Side-chain replacements in a minibinder against RuvB

The target was the bacterial ATP-dependent DNA helicase RuvB, represented by this sequence: MITVSIKDEYAEILSNFGNLESAIDLALKRYTIEQITTKIAGLKQKNLNYQNKYKTDYFTFCQKIQQDETFINYIETKVEKLWEIDLSDWEFSYQGIIDWTVKLQTILLV

The starting design was a 94-residue minibinder: DIVYRSEFIYRRGGLTVRFRITIDESGILRLEISFSNGSRITFLFQVRKLSDTSASVTFLSVSEVRPLSEEDLAWAEERAEPLAELFAKRYLQQ

Structure prediction before any mutation:
């Protein structure tokens, strides 16, 4: 458990809306949900940008690069020479969506 | 101690290629590229935080185990700094 101080002005105003601890808990939950959903939206946009660039979803792209050397040659010559950098960034966005969604589910149960 | 780790694997020219990236507590970024034939090249970079949203990435060294062909070396060198920059930014923005 962490203890933090809040400004008296906030405490006075928030106390008009019911129990002070409950008001603070609700405000923190709302702020946390807002921050997480904003993060997820940004990651989803990055994932969508890569899907449009490579004309496939992340899972299918990963399968093709492991199974189809002709596909790799096409990507490297016609789409992006340094596609490995994009793949790394794409993986981060894809996994980040999953990880932050779990965090969102956790906070919704608090 | 390792504070960041990432890895990906794919096939290239009949070989399995593994990229492994780690960053330690001192800001040393290690980028290792391994091939299934035993060839391996390792790049080291120093990462330093400049601000909440930026970092510097300074090349330190490169070493090989079972030297790469000229073509594979050029291929690896072309990717090393862009990957180091990407991971440095990501690590600092967590």
């Amino acid at each position: 458990m962490i203890t933090v101080s809040i400004k008296d002005e906030y405490a006075e105003i928030l106390s008009n809306f019911g129990n002070l601890e409950s008001a603070i808990d609700l405000a923190l939950k709302r702020y946390t949900i807002e921050q997480i959903t904003t993060k997820i939206a940004g990651l989803k946009q990055k994932n969508l940008n890569y899907q449009n660039k490579y004309k496939t979803d992340y899972f299918t792209f990963c399968q093709k690069i492991q199974q189809d050397e002709t596909f790799i040659n096409y990507i490297e010559t016609k789409v992006e020479k340094l596609w490995e950098i994009d793949l790394s960034d794409w993986e981060f966005s894809y996994q980040g969506i999953i990880d932050w969604t779990v965090k969102l589910q956790t906070i919704l149960l608090v | 101690d390792i504070v960041y780790r990432s890895e990906f694997i794919y096939r290239r020219g009949g070989l399995t290629v593994r990229f492994r990236i780690t960053i330690d507590e001192s800001g040393i970024l290690r980028l290792e590229i391994s091939f299934s034939n035993g060839s391996r090249i390792t790049f080291l970079f120093q990462v330093r935080k400049l601000s909440d949203t930026s970092a510097s990435v300074t090349f330190l060294s490169v070493s090989e185990v079972r030297p790469l062909s000229e073509e594979d070396l050029a291929w690896a060198e072309e990717r090393a700094e862009p990957l180091a920059e990407l991971f440095a930014k990501r690590y600092l923005q967590q």

All structures and effects on binding described here were computed, and none has been tested by experiment.

The first variant changed binder arginine 11 to leucine. Arg11, on the first strand, had only grazed target Ile65, Gln66 and Ile72. The replacement produced tighter predicted binding than the starting design, and this variant became the incumbent, the design on which further changes were made. Leu11 lay against target Gln66 and Gln67 and formed a backbone-to-backbone hydrogen bond with target Ile65, while binder Tyr10 gained contact with target Ile72. The compact, uncharged side chain probably let the strand settle closer to the target.

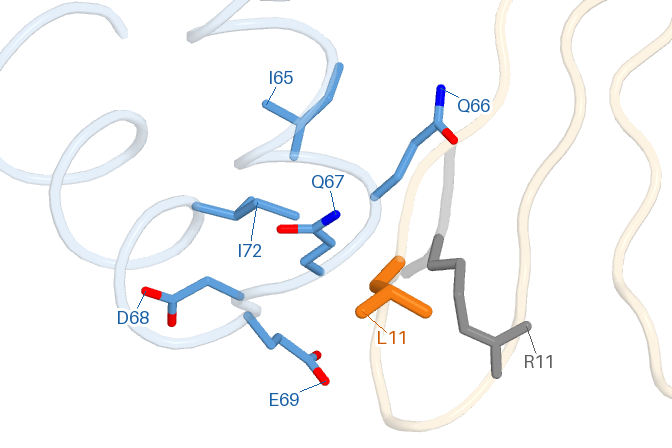
Arginine 11 to leucine, with the old side chain in gray, the new one in orange, and target Ile65, Gln66, Gln67, Asp68, Glu69 and Ile72 in blue. The close-ups each come from a single predicted structure, whose polar contacts are dashed; the text counts only contacts that most of the models share.

On the same strand, isoleucine 9 was changed to methionine. Ile9 had made marginal contact with target Ile65 and Gln66. Computationally, this variant bound comparably to the incumbent, which was retained. Met9 brushed the same two residues just as lightly, suggesting that a longer, more flexible hydrophobic side chain found nothing further to engage.

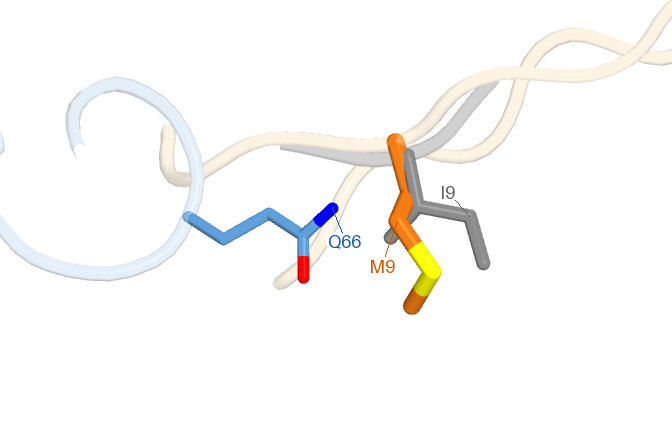
Isoleucine 9 to methionine, shown with target Gln66.

The next variant changed tyrosine 10 to aspartate. This strand residue had rested against target Ile65, Ile72, Trp83 and Glu84 and hydrogen-bonded to Glu84. Relative to the incumbent, the replacement weakened the modeled association and was set aside. Asp10 still touched target Trp83 and Glu84 but reached neither isoleucine, and it placed a negative charge near that of Glu84. Binder Phe8 also lost contact with target Leu87, and binder Leu11 lost its backbone bond to target Ile65. Removal of the aromatic ring and charge repulsion probably both contributed.

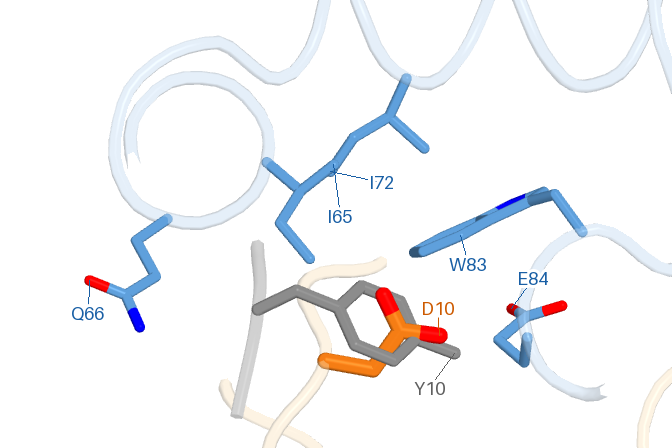
Tyrosine 10 to aspartate, shown with target Ile65, Gln66, Ile72, Trp83 and Glu84.

In the binder's first helix, tryptophan 75 was changed to tyrosine. Trp75 had lain just within reach of target Glu76 and Glu84. Predicted affinity turned out lower than the incumbent's, so tryptophan stayed. Tyr75 contacted target Glu84 and hydrogen-bonded to it, but binder Tyr10 lost its contact with target Ile72. The new bond may have come at the expense of the strand's fit, or the larger tryptophan may have supported the binder's own fold.

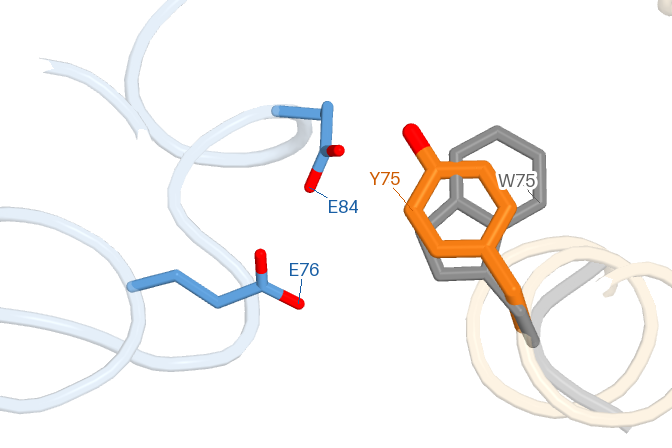
Tryptophan 75 to tyrosine, shown with target Glu76 and Glu84.

One turn along the helix, glutamate 78 was changed to proline. Glu78 had contacted target Lys81 and Leu82, forming a salt bridge with the lysine. In the model, the replacement rendered the binder less adherent to the target than the incumbent, and it was dropped. Pro78 kept only a faint contact with target Leu82. Loss of the charge pair was a likely cause, and proline, which lacks a backbone amide hydrogen, may also have disturbed the helix.

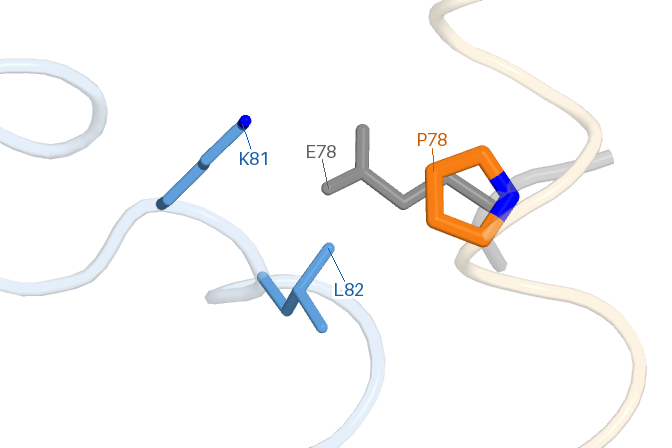
Glutamate 78 to proline, shown with target Lys81 and Leu82.

Another variant changed leucine 11 to glutamate. Leu11 had lain against target Gln66 and Gln67, with its backbone bonded to target Ile65. The result was weaker predicted binding than the incumbent's, and leucine was kept. Glu11 touched only target Gln66, and the backbone bond disappeared. Binder Phe8 and Tyr10 also lost contact with target Glu84 and Ile72, respectively. Since both arginine and glutamate fared worse than leucine, this position appeared to seat the strand better with a nonpolar side chain than with a charge of either sign.

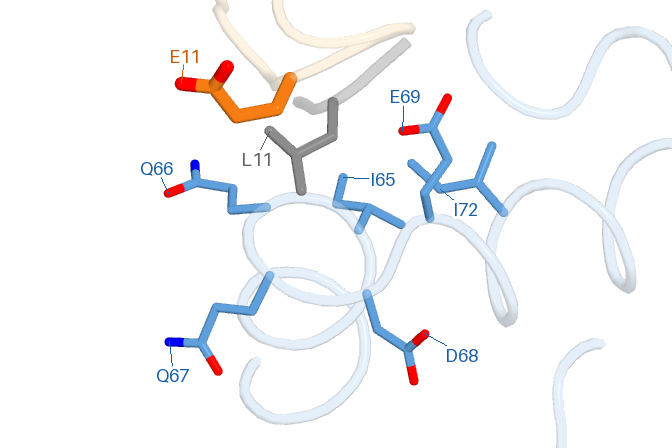
Leucine 11 to glutamate, shown with target Ile65, Gln66, Gln67, Asp68, Glu69 and Ile72.

Earlier in the strand, glutamate 7 was changed to leucine. Glu7 had only skimmed target Glu91. The binder carrying this replacement was computed to bind about as well as the incumbent, which remained in place. Leu7 made no persistent contact with the target, so the original glancing contact had probably contributed little.

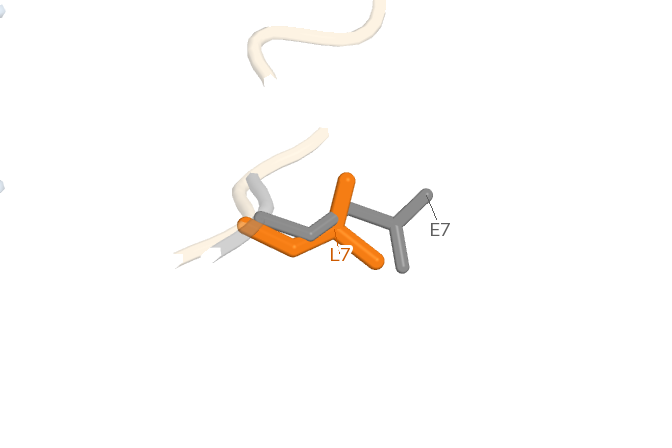
Glutamate 7 to leucine, with no target residue near enough to be drawn.

In the loop after the first strand, glycine 14 was changed to asparagine. The backbone of Gly14 had hydrogen-bonded to target Glu69. Compared with the incumbent, the replacement weakened the predicted association and was not carried forward. Asn14 had no stable contact with the target, and binder Phe8 and Tyr10 again parted from target Glu84 and Ile72, respectively. Glycine allows backbone shapes that are costly for most residues, and the loop may have needed that freedom to meet the target without shifting the strand.

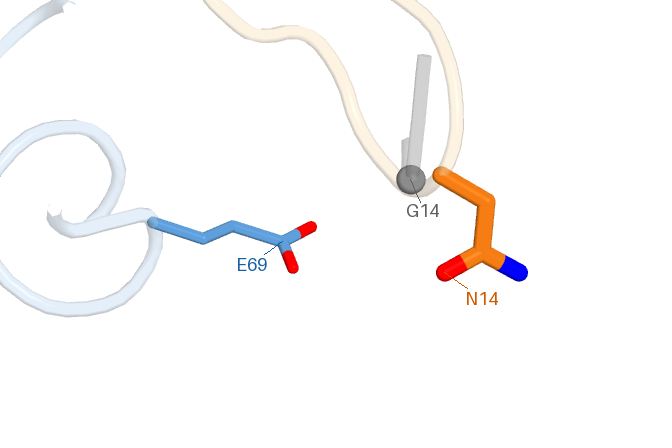
Glycine 14 to asparagine, shown with target Glu69.

The following variant changed arginine 79 to methionine. From the helix, Arg79 had formed salt bridges with target Glu76 and Glu84, hydrogen-bonded to the backbone of target Lys81, and contacted target Leu82, Glu84 and Ile85. Predicted affinity turned out far lower than the incumbent's, and arginine was retained. The variant could not be placed reliably on the target, so no contacts could be assigned to Met79. Methionine offers a long nonpolar chain but neither charge nor side-chain hydrogen-bond donors, which suggested that arginine's polar network anchored the complex.

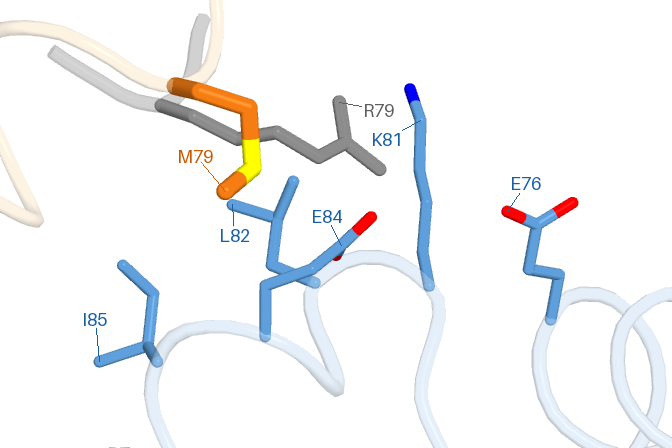
Arginine 79 to methionine, shown with target Glu76, Lys81, Leu82, Glu84 and Ile85.

Near the end of the helix, arginine 90 was changed to threonine. Arg90 had touched target Ser88 and Phe92 and hydrogen-bonded to the serine's backbone. The replacement left the modeled binder no more or less adherent, and the incumbent stood. Thr90 kept only the contact with target Phe92, implying that the arginine's hydrogen bond had brought little net benefit.

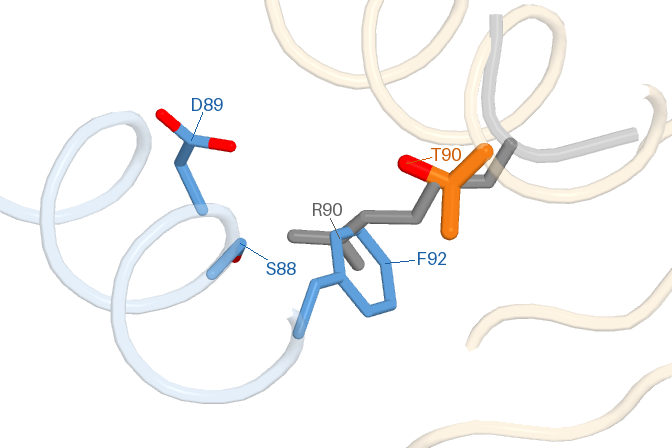
Arginine 90 to threonine, shown with target Ser88, Asp89 and Phe92.

Back on the strand, tyrosine 10 was changed to lysine. Tyr10 had contacted target Ile65, Ile72, Trp83 and Glu84, with a hydrogen bond to the last. The replacement produced weaker computed binding than the incumbent and was discarded. Lys10 still touched target Ile72 and Trp83 and formed salt bridges with target Glu76 and Glu84. However, it did not reach target Ile65, and binder Arg79 lost contact with target Ile85. As with aspartate, a charged group apparently could not substitute for the broad aromatic ring. Lysine may also have competed with binder Arg79 for the same glutamates.

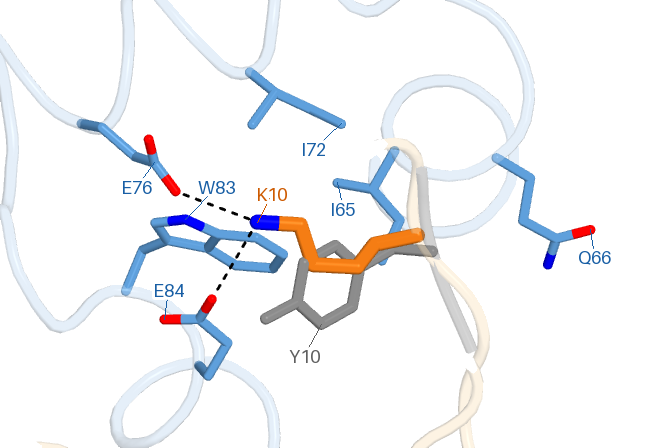
Tyrosine 10 to lysine, shown with target Ile65, Gln66, Ile72, Glu76, Trp83 and Glu84.

A further variant changed arginine 90 to glutamate, reversing the charge of the helix residue that had bonded to the backbone of target Ser88 and leaned on target Phe92. Computationally, it bound on a par with the incumbent and was not adopted. Glu90 preserved the contact with target Phe92 while sitting close to the like charge of target Asp89. The expected repulsion had no evident cost, perhaps because solvent could screen the charges there.

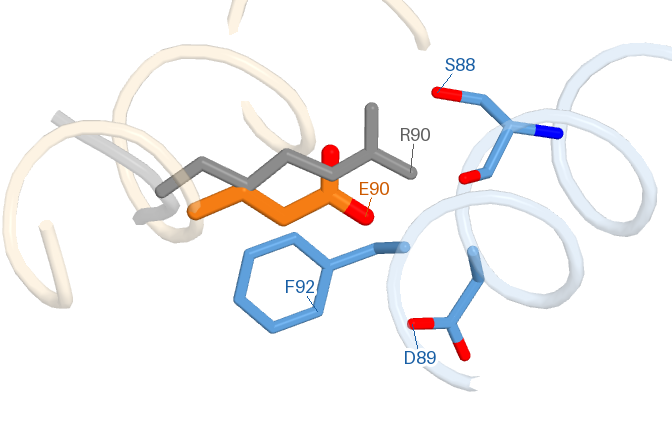
Arginine 90 to glutamate, shown with target Ser88, Asp89 and Phe92.

At the same site, arginine 90 was changed to histidine, again removing the side chain that had met target Ser88 and Phe92. Relative to the incumbent, the replacement strengthened the predicted association, and the design with Leu11 and His90 became the new incumbent. His90 lay against target Asp89 and Phe92 and hydrogen-bonded to Asp89, although binder Glu78 lost some close contact with target Lys81. Every residue tried at position 90 touched target Phe92, so the gain probably came from a compact ring that could do so while also bonding to the aspartate.

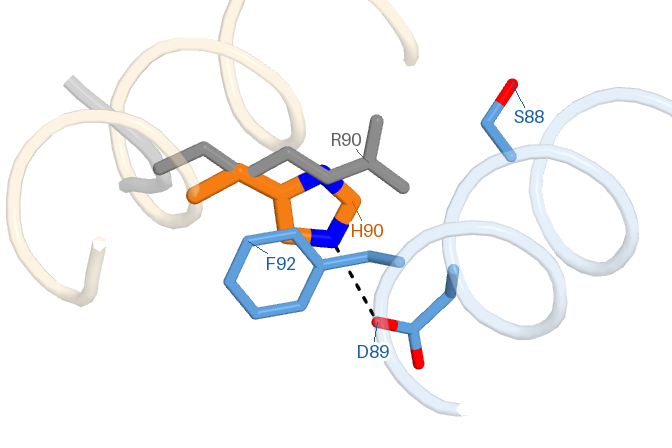
Arginine 90 to histidine, shown with target Ser88, Asp89 and Phe92.

One helical turn earlier, phenylalanine 87 was changed to asparagine. Phe87 had rested on target Ser88. Computed affinity turned out higher than the incumbent's, and Asn87 was carried forward with Leu11 and His90. Asn87 hydrogen-bonded to target Ser88, and binder Phe8 gained a contact with the same serine. A small amide plausibly suited this polar residue better than a phenyl ring did, and it may have left room for Phe8 to approach.

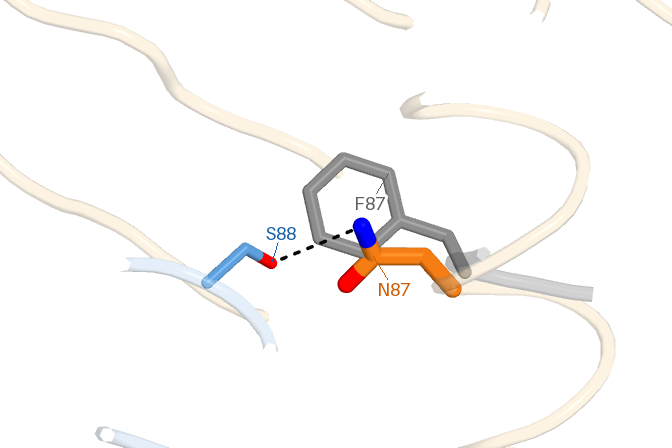
Phenylalanine 87 to asparagine, shown with target Ser88.

At the neighboring helix position, leucine 86 was changed to phenylalanine. Leu86 had sat against target Ile85, Ser88 and Asp89. In the prediction, the replacement made the binder hold the target less firmly than the incumbent did, so leucine stayed. Phe86 kept those partners and added target Phe92, while binder Pro82 and Leu83 gained contacts with target Leu82 and Glu84, respectively. However, the hydrogen bonds from binder Asn87 to target Ser88 and from binder His90 to target Asp89 were lost, as was the contact of binder Phe8 with that serine. The bulkier ring seemed to displace interactions worth more than those it added.

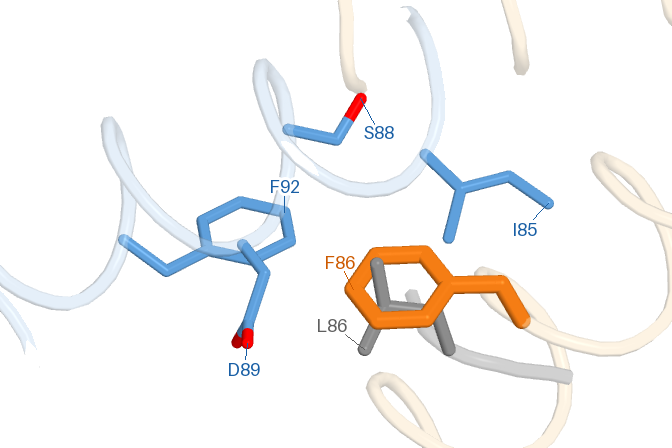
Leucine 86 to phenylalanine, shown with target Ile85, Ser88, Asp89 and Phe92.

In the binder's loop, glycine 13 was changed to lysine. Gly13 had made a backbone hydrogen bond to target Glu69. The replacement produced essentially unaltered predicted binding, and the incumbent was kept. Lys13 made the same backbone bond, suggesting that this position could accept a side chain without drawing any benefit from it.

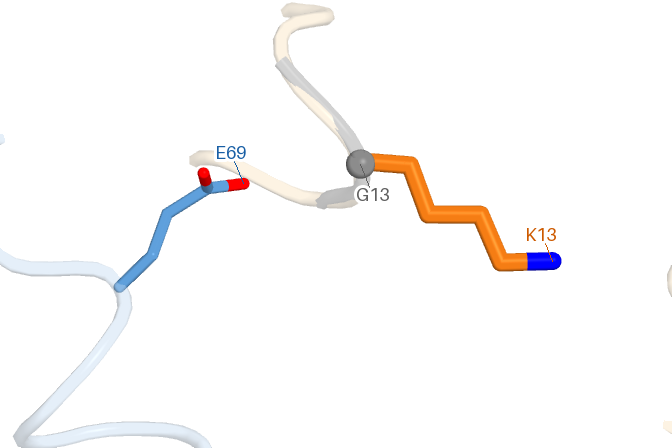
Glycine 13 to lysine, shown with target Glu69.

The best design overall combined arginine 11 to leucine, phenylalanine 87 to asparagine and arginine 90 to histidine. It ranked far above the starting design in predicted binding, and its interface was modeled with confidence. Its sequence was: DIVYRSEFIYLRGGLTVRFRITIDESGILRLEISFSNGSRITFLFQVRKLSDTSASVTFLSVSEVRPLSEEDLAWAEERAEPLAELNAKHYLQQ

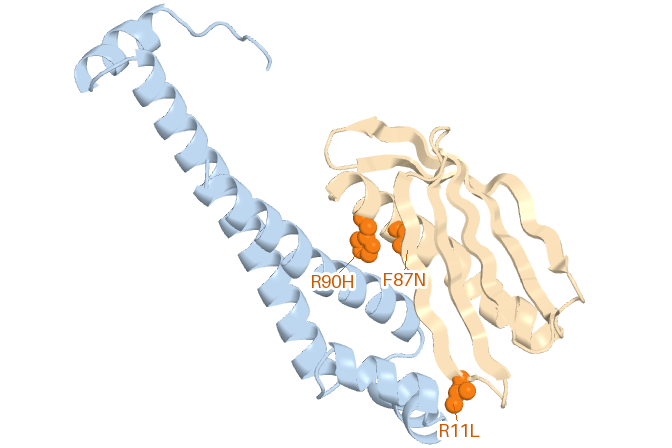
The whole final complex, with the target in pale blue, the binder in pale orange, and the side chains that differ from the starting design as orange spheres.

Taken together, the predictions favored a binder that met RuvB with a strand, its adjoining loop and a helix. On the helix, they depended most on Arg79 pairing with target Glu76 and Glu84. They also favored glutamate at binder position 78 opposite target Lys81, a medium-sized aliphatic residue at 86, and compact hydrogen-bonding side chains at 87 and 90, namely asparagine for target Ser88 and histidine for target Asp89. On the strand, they favored aromatic Tyr10 against target Ile65, Ile72, Trp83 and Glu84, and nonpolar Leu11 with its backbone bonded to target Ile65. In the loop, they favored Gly14, whose backbone reached target Glu69. Binder positions 7, 9 and 13 tolerated the one replacement tried at each.

The predictions disfavored charged residues at binder positions 10 and 11, asparagine at 14, tyrosine in place of Trp75, proline at 78, a bulky ring at 86 and, above all, the loss of Arg79. Added salt bridges, hydrogen bonds or nonpolar contacts did not by themselves raise predicted affinity, and appeared to help only when the surrounding interactions stayed largely intact.